# A nanobody against an IclR helix-turn-helix domain protein

Our starting design is a nanobody that sets all three of its CDR loops against an IclR helix-turn-helix domain protein, or possibly just one domain of it. The structures and every effect on binding come from prediction, so take them as presumably reasonable guesses, none of them measured.

The target: MDDEIDPALIAILAQLWRAAQETPGRAWSLAKLSKQSGVPMSSLRRHLTALSDAALLDPANSGNADESRENAANTPTAALSEAGRELCAQLFAQAPPEIDQS

The starting nanobody: QVQLVESGGSLVQPGGSLRLSCAASGRTAPILAMGWFRQAPGKEREFVAAISFLQGSTNYADSAKGRFTLSRDNTKNTVYLQMNSLKPDDTAVYYCAAQTRLGSTRRESAYDYWGQGTQVTVSS

The two are predicted to dock like this:
Amino acid sequence: MDDEIDPALIAILAQLWRAAQETPGRAWSLAKLSKQSGVPMSSLRRHLTALSDAALLDPANSGNADESRENAANTPTAALSEAGRELCAQLFAQAPPEIDQS
Amino acid sequence: QVQLVESGGSLVQPGGSLRLSCAASGRTAPILAMGWFRQAPGKEREFVAAISFLQGSTNYADSAKGRFTLSRDNTKNTVYLQMNSLKPDDTAVYYCAAQTRLGSTRRESAYDYWGQGTQVTVSS
């Protein structure tokens, strides 16, 4: 394990960041995040747990449907917290992934 | 704002052991990694060890591998550096640092917050 950041984590953060910019206030489902990031669901859940533990995910949208007792019928979703958005803004400020360029 | 308080620096004989600790406090942004750097007299500050909280990984400088172990308190922003088989070359001020942005854990410039340092002296 060298000093590089896990590519799966970067891919997940990129999609969470994209969701925050394209659909503010609307969290994406874990299925959509998995598909858009290319990260399998099991790996996605592991990374989302780490992001939640670091307070980088919105507590109401932390990817854990088991802890949403009041909304058990809702599809599990994840969204960045304010701190998560600040992190992603710094991380992706230079070259946002896979967007049209001018 | 993050405040870092190091402790545990002392005078030890060659071959001895020390455990340094660094406690992070404050109510600011999440800490993503913590690291230890050291500076010997007349030398540049150099990387010793770091732990990424987000990735759960540790990195060690070549000079520390096999002798030093970095660990974290499960529930606190506190890290420990267990230093074994100490050598006179390990004599330095040891600094704790915290990273609140995602980046290299080995580079001093990637750390936003720094402690005041704790002196480790290994007499020969």

Residues are numbered sequentially along each chain, without an antibody numbering scheme.

The site combines a largely hydrophobic helical surface with an acidic N-terminal tail. In CDR1, P30 rests on target A54 and A83, and L32 on target L87. In CDR2, L54 nestles among target L9, A50, L51 and L56, while Q55 lies along target I5 and L9 and hydrogen-bonds to the backbone of target D6. In CDR3, R101 meets target Q90, L102 meets target I5 and L91, and S104, T105 and R106 all hydrogen-bond to target D3.

Every substitution is in the nanobody. Each mutant is built on the best design so far, the incumbent, and compared with it.

## CDR3 and its neighboring loops

We begin with L102I and R106K, a pair predicted to impair binding. In the incumbent, these CDR3 positions hold target I5 and L91 on one side and target D3 on the other. Both substitutions are conservative, yet the mutant cannot be placed reliably on the target, so we have no new contacts to explain the result.

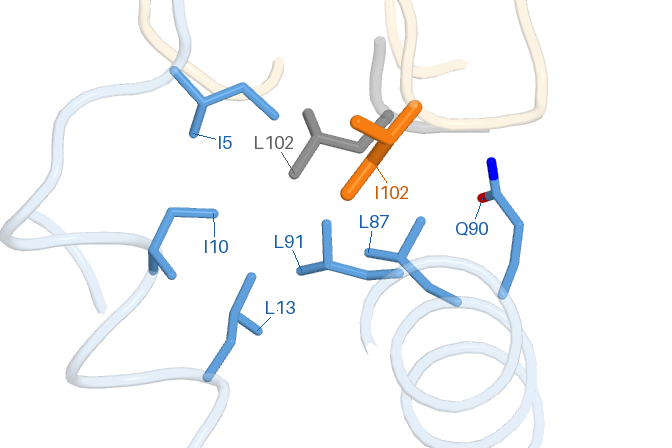
L102I with target I5, I10, L13, L87, Q90 and L91; in the close-ups, the old side chain is gray, the new one orange and the target's residues blue. Dashes in these pictures mark polar contacts in a single prediction; some don't hold up in repeat predictions, and the text doesn't count them.

Q55G with S104T is computed to be unfavorable. Glycine gives up the contacts with target I5 and L9 and the hydrogen bond to the D6 backbone, merely grazing target A50. T104 touches target D3 without serine's hydrogen bond, and binder R101 comes away from target Q90. Either lost hydrogen bond could contribute.

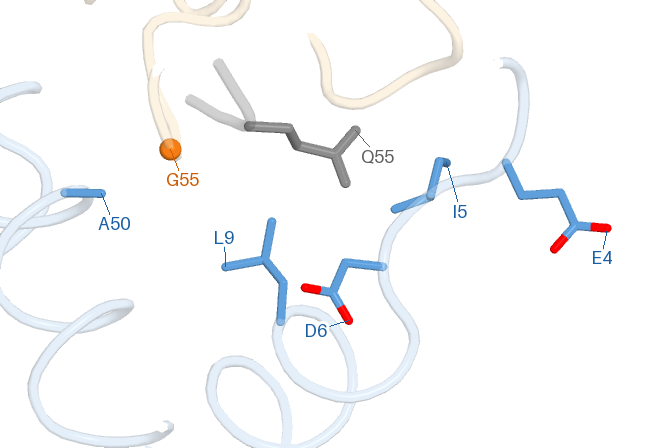
Q55G with target E4, I5, D6, L9 and A50.

Now take L32F and S104H, whose predicted effect is strongly negative. Rings replace the leucine against target L87 and the small serine bonded to target D3, and no dependable binding arrangement emerges. Crowding is plausible, though we cannot say at which position.

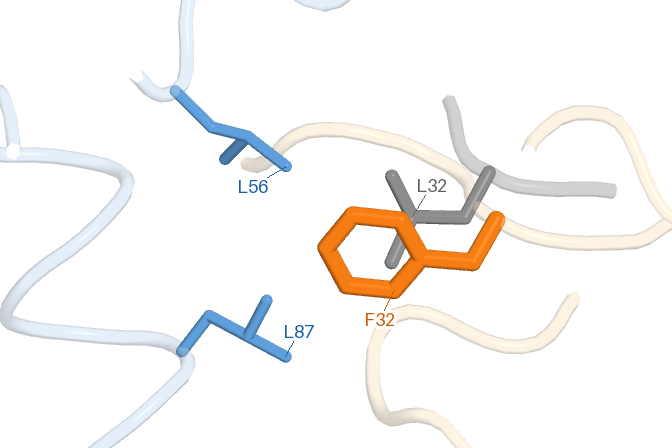
L32F with target L56 and L87.

S57T, in CDR2, is predicted to leave binding about the same. Neither serine nor threonine makes lasting contact with the target, so the extra methyl group presumably has little to gain or disturb. We still have the starting design as incumbent.

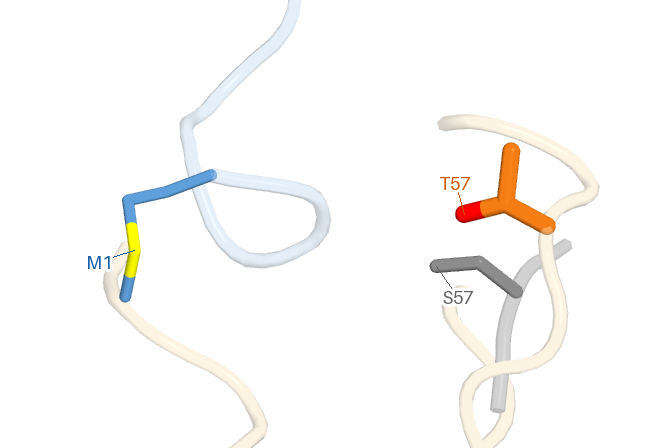
S57T with target M1.

The next mutant combines G56D, L102I and R106K, and it is predicted to improve binding. I102 keeps target I5 and L91 and adds L87, a good setting for a branched hydrocarbon. K106 holds target D3 as arginine did, including the backbone hydrogen bond.

Recall that L102I and R106K on their own were unfavorable. The difference is G56D, yet binder D56 has no persistent contact with the target. It might restrict the shape of CDR2, but the contacts don't explain its effect. All three substitutions go forward in the new incumbent.

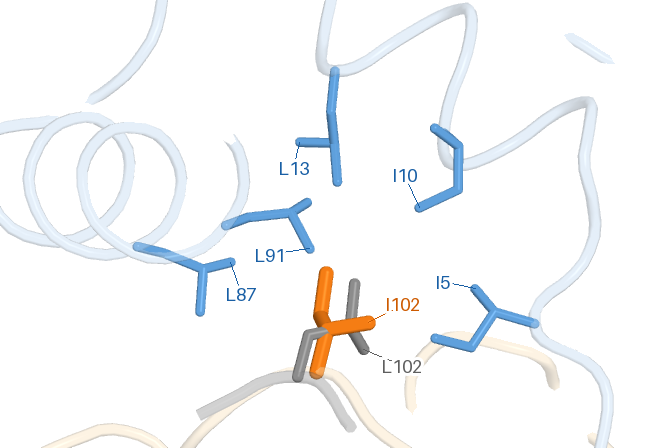
L102I with target I5, I10, L13, L87 and L91.

## The helical surface and the loop around target D3

P30M together with R101Y is computed to be highly unfavorable. In the incumbent, P30 sits against target A54, L56 and A83, while R101 only brushes target L87 and Q90. The mutant's placement is uncertain. Losing proline's compact, rigid ring may matter, but tyrosine arrives at the same time, and we cannot separate the two.

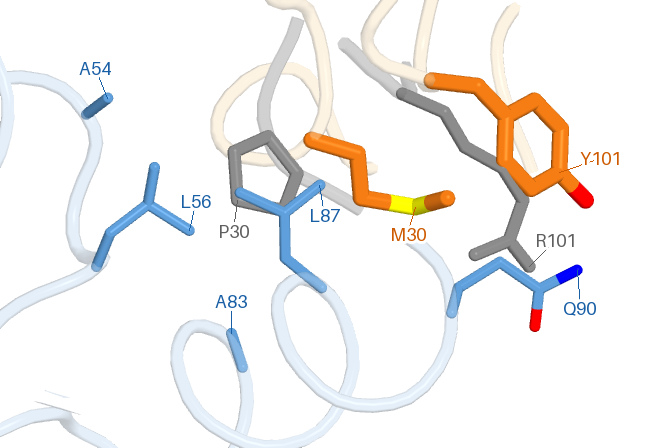
P30M and R101Y, laid onto the earlier design's pose, with target A54, L56, A83, L87 and Q90.

For S104G with K106P, the predicted effect is large and negative. Both original residues hydrogen-bond to target D3, and without them the model finds no convincing complex. Chemistry suggests why: glycine has no hydroxyl, and proline has neither a backbone NH to donate nor lysine's positive charge.

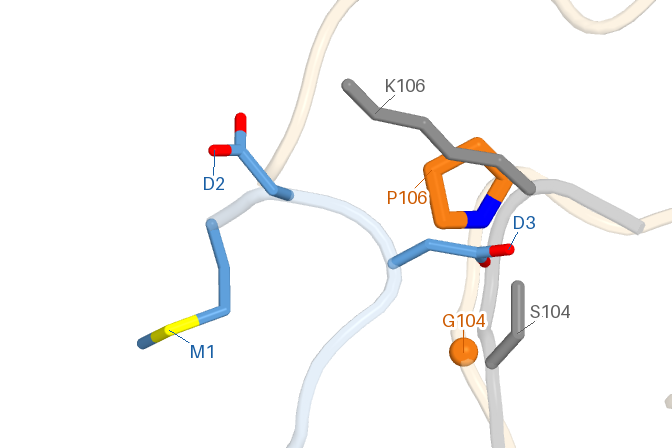
K106P and S104G with target M1, D2 and D3.

F53L and T105V together are predicted to weaken binding. Position 53 loses only a glancing contact with target A50. Valine has roughly threonine's shape but no hydroxyl, and both the side-chain and backbone hydrogen bonds from position 105 to target D3 disappear. Binder K106 also loses its backbone bond to that aspartate, and binder L54 leaves target L51. The unraveling around D3 is a likely cause, although F53L may share in it.

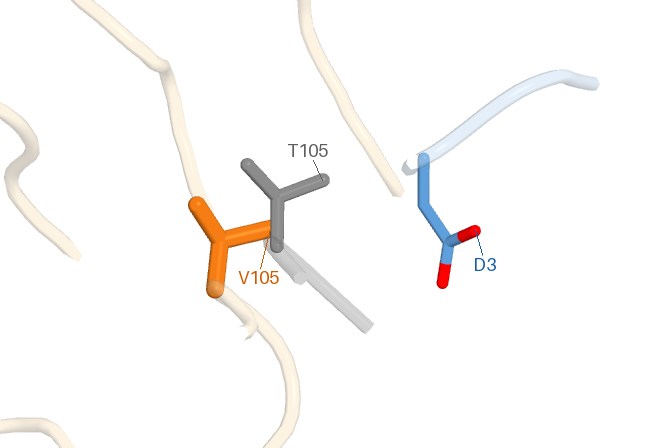
T105V with target D3.

P30D, on its own, is predicted to impair binding severely. The contacts with target A54, L56 and A83 give way to a complex the model cannot settle. Here we can assign the effect to one substitution. A carboxylate is probably a poor partner for two alanines and a leucine, and the loop also loses proline's stiffness.

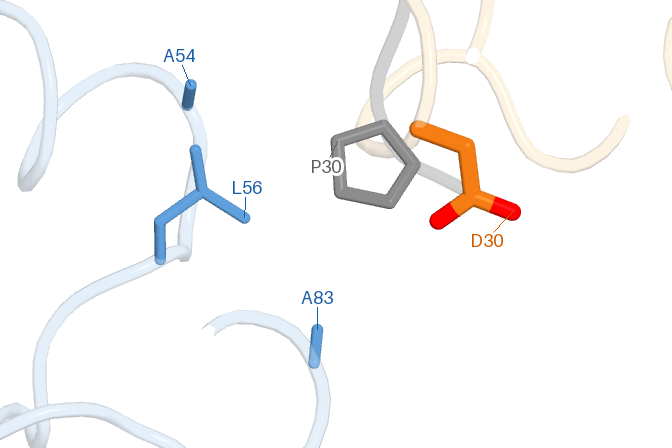
P30D, laid onto the earlier design's pose, with target A54, L56 and A83.

## Along the target's N-terminal stretch

Another single substitution, Q55H, is computed to be very unfavorable. Glutamine lies along target I5 and L9 and reaches the D6 backbone, whereas the histidine mutant has no trustworthy placement. Histidine can form hydrogen bonds too, but its rigid ring may be unable to present them at the same distance and angle.

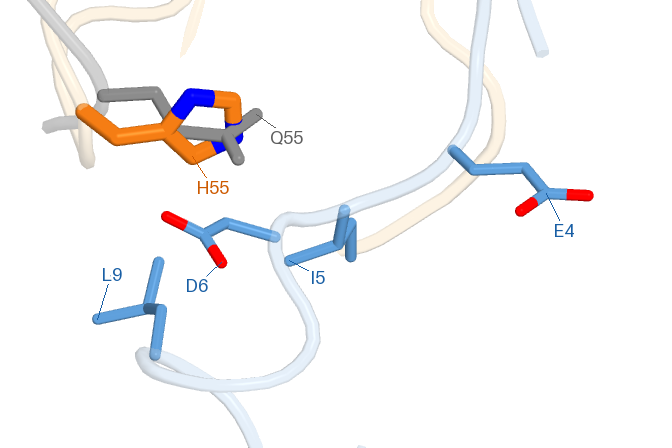
Q55H with target E4, I5, D6 and L9.

With Q55E, S104T and K106R, the predicted effect is roughly neutral. E55 keeps the hydrogen bond to the target D6 backbone and rests against D6 instead of I5 and L9. T104 again touches target D3 without a hydrogen bond, and R106 does what lysine did.

Glutamate shares glutamine's length and an oxygen that can accept a hydrogen bond, which may be what this position needs. Since S104T is tolerated here, glycine looks the likelier problem in the earlier Q55G mutant, though the backgrounds differ. The incumbent stays.

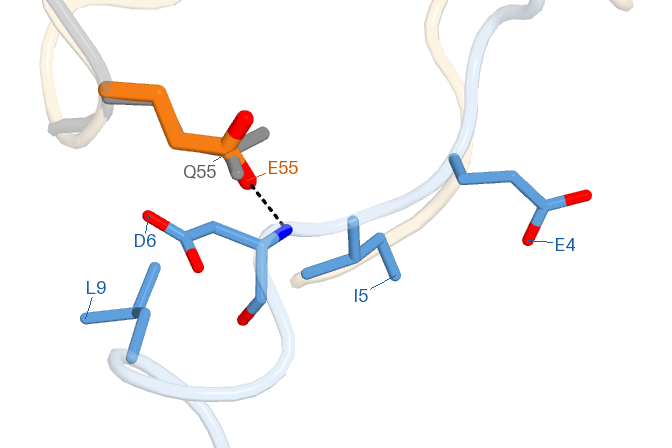
Q55E with target E4, I5, D6 and L9.

S104R is predicted to improve binding greatly. Serine's hydrogen bond to target D3 goes, as does the contact between binder L32 and target L87, but arginine lies against both target D3 and I5. Its long hydrocarbon stem can cover the isoleucine, and its positive charge should suit a tail carrying D2, D3, E4 and D6. That electrostatic benefit is an inference, since no specific salt bridge is established. R104 joins the incumbent.

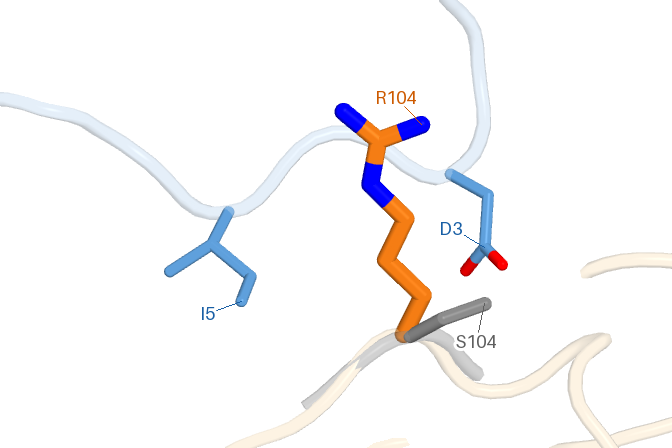
S104R with target D3 and I5.

Next door, G103L is computed to be unfavorable. Glycine just skims target I5; leucine instead grazes target Q94, and the whole nanobody repositions. Binder K106 picks up target E4, but binder T105 loses both hydrogen bonds to target D3, and binder L54 leaves target A50. The bulky side chain seems to displace the loop at the expense of established contacts.

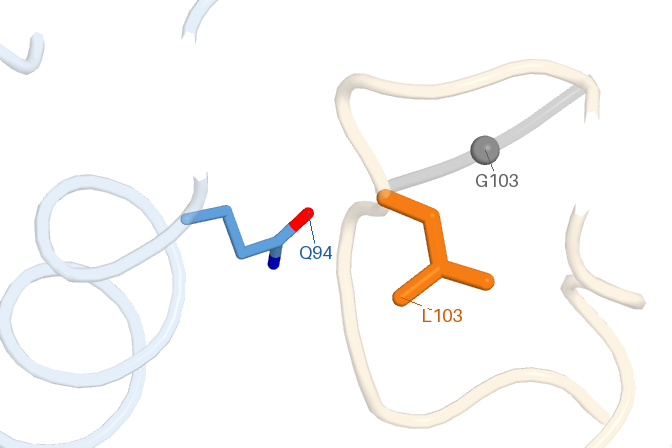
G103L with target Q94, the old binder laid onto the new pose.

## Where the loops meet the helices and the tail

L32V paired with G103A has a positive predicted effect. Locally, little changes: V32 remains lightly in touch with target L56 and L87 while dropping A54, and A103 skims target I5 as glycine did. The gains appear in CDR2, where L54 trades target A50 for L56, Q55 settles against target D6, and N59 reaches target D3. Small adjustments may let the loops seat better, but neither substitution can claim the credit alone. Both are carried into the new incumbent.

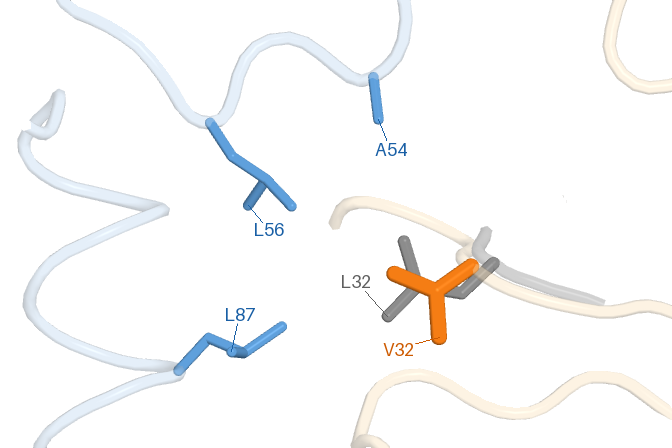
L32V with target A54, L56 and L87.

Combining F53W with R104S is predicted to impair binding sharply. Tryptophan loses phenylalanine's faint contact with target A50. Serine restores its hydrogen bond to target D3 but gives up arginine's contact with I5, and binder N59 lets go of D3 altogether. New contacts from binder L54 to target A50 and binder I102 to target L9 do not compensate. This agrees with the earlier benefit of arginine, although tryptophan may add its own cost.

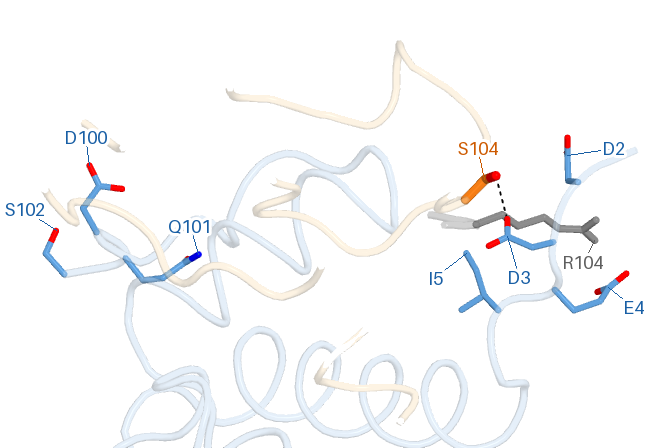
R104S with target D2, D3, E4, I5, D100, Q101 and S102.

Q55R with K106T is also computed to be strongly unfavorable. The glutamine holds target D6 and L9, the lysine holds target D3, and the mutant has no well-defined position on the target. Arginine cannot accept a hydrogen bond as glutamine or glutamate can, and threonine removes a positive charge beside the tail. Either could matter.

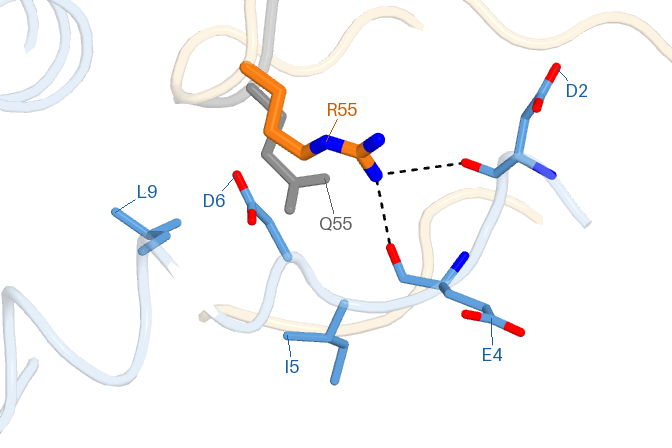
Q55R with target D2, E4, I5, D6 and L9.

For V32Y and R104Q, the predicted effect is heavily negative. A large ring replaces the valine near target L56 and L87, and a shorter, neutral side chain replaces the arginine against target D3 and I5. The modelled complex is too uncertain to read. Crowding and lost charge both fit what we have seen, but this pair cannot distinguish them.

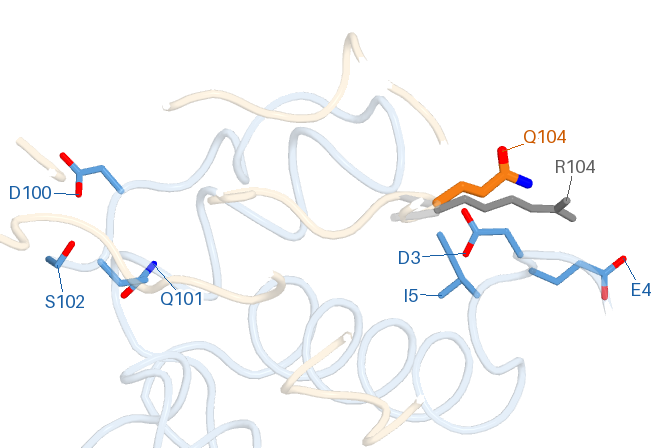
R104Q with target D3, E4, I5, D100, Q101 and S102.

## What the target asks of a binder

The best design overall carries L32V, G56D, L102I, G103A, S104R and R106K. It is predicted to bind far better than the starting nanobody, with a confidently modelled interface.

Its sequence: QVQLVESGGSLVQPGGSLRLSCAASGRTAPIVAMGWFRQAPGKEREFVAAISFLQDSTNYADSAKGRFTLSRDNTKNTVYLQMNSLKPDDTAVYYCAAQTRIARTKRESAYDYWGQGTQVTVSS

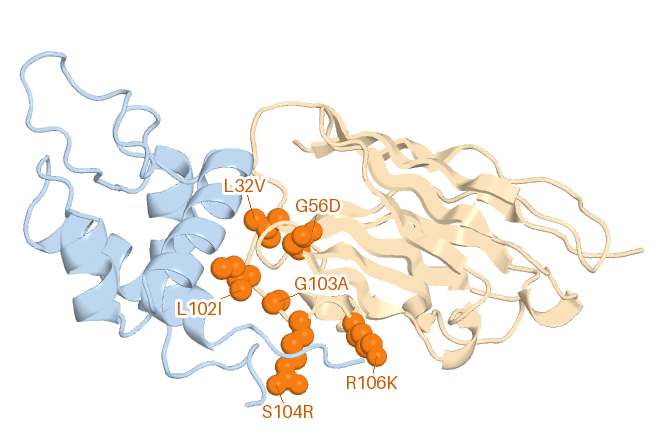
The whole final complex, with the target pale blue, the binder pale orange and the side chains that differ from the start as orange spheres.

The predictions favor surrounding target D3 with polar and positive groups. Binder N59 and T105 hydrogen-bond to it, and position 106, as lysine or arginine, adds a bond from its backbone. Arginine at 104 spans target D3 and I5 and gives the clearest predicted gain from a single substitution. For the target D6 backbone, binder position 55 appears to want glutamine's reach, with glutamate tolerated in one combination.

On the helical surface, the predictions favor nonpolar side chains: binder P30 against target L56 and A83, binder L54 among target L9, L51 and L56, and binder I102 against target I5, L87 and L91. Binder R101 borders this patch at target Q90. Positions 32 and 103 seem best kept modest in size, and binder D56 is worth retaining alongside I102 and K106, although its role is unexplained.

They disfavor aspartate at binder position 30, histidine at 55 and leucine at 103, each tested alone. On the weaker evidence of combined substitutions, they also argue against aromatic rings at 32, glycine or arginine at 55, and removing the hydroxyl at 105 or the positive charge at 106.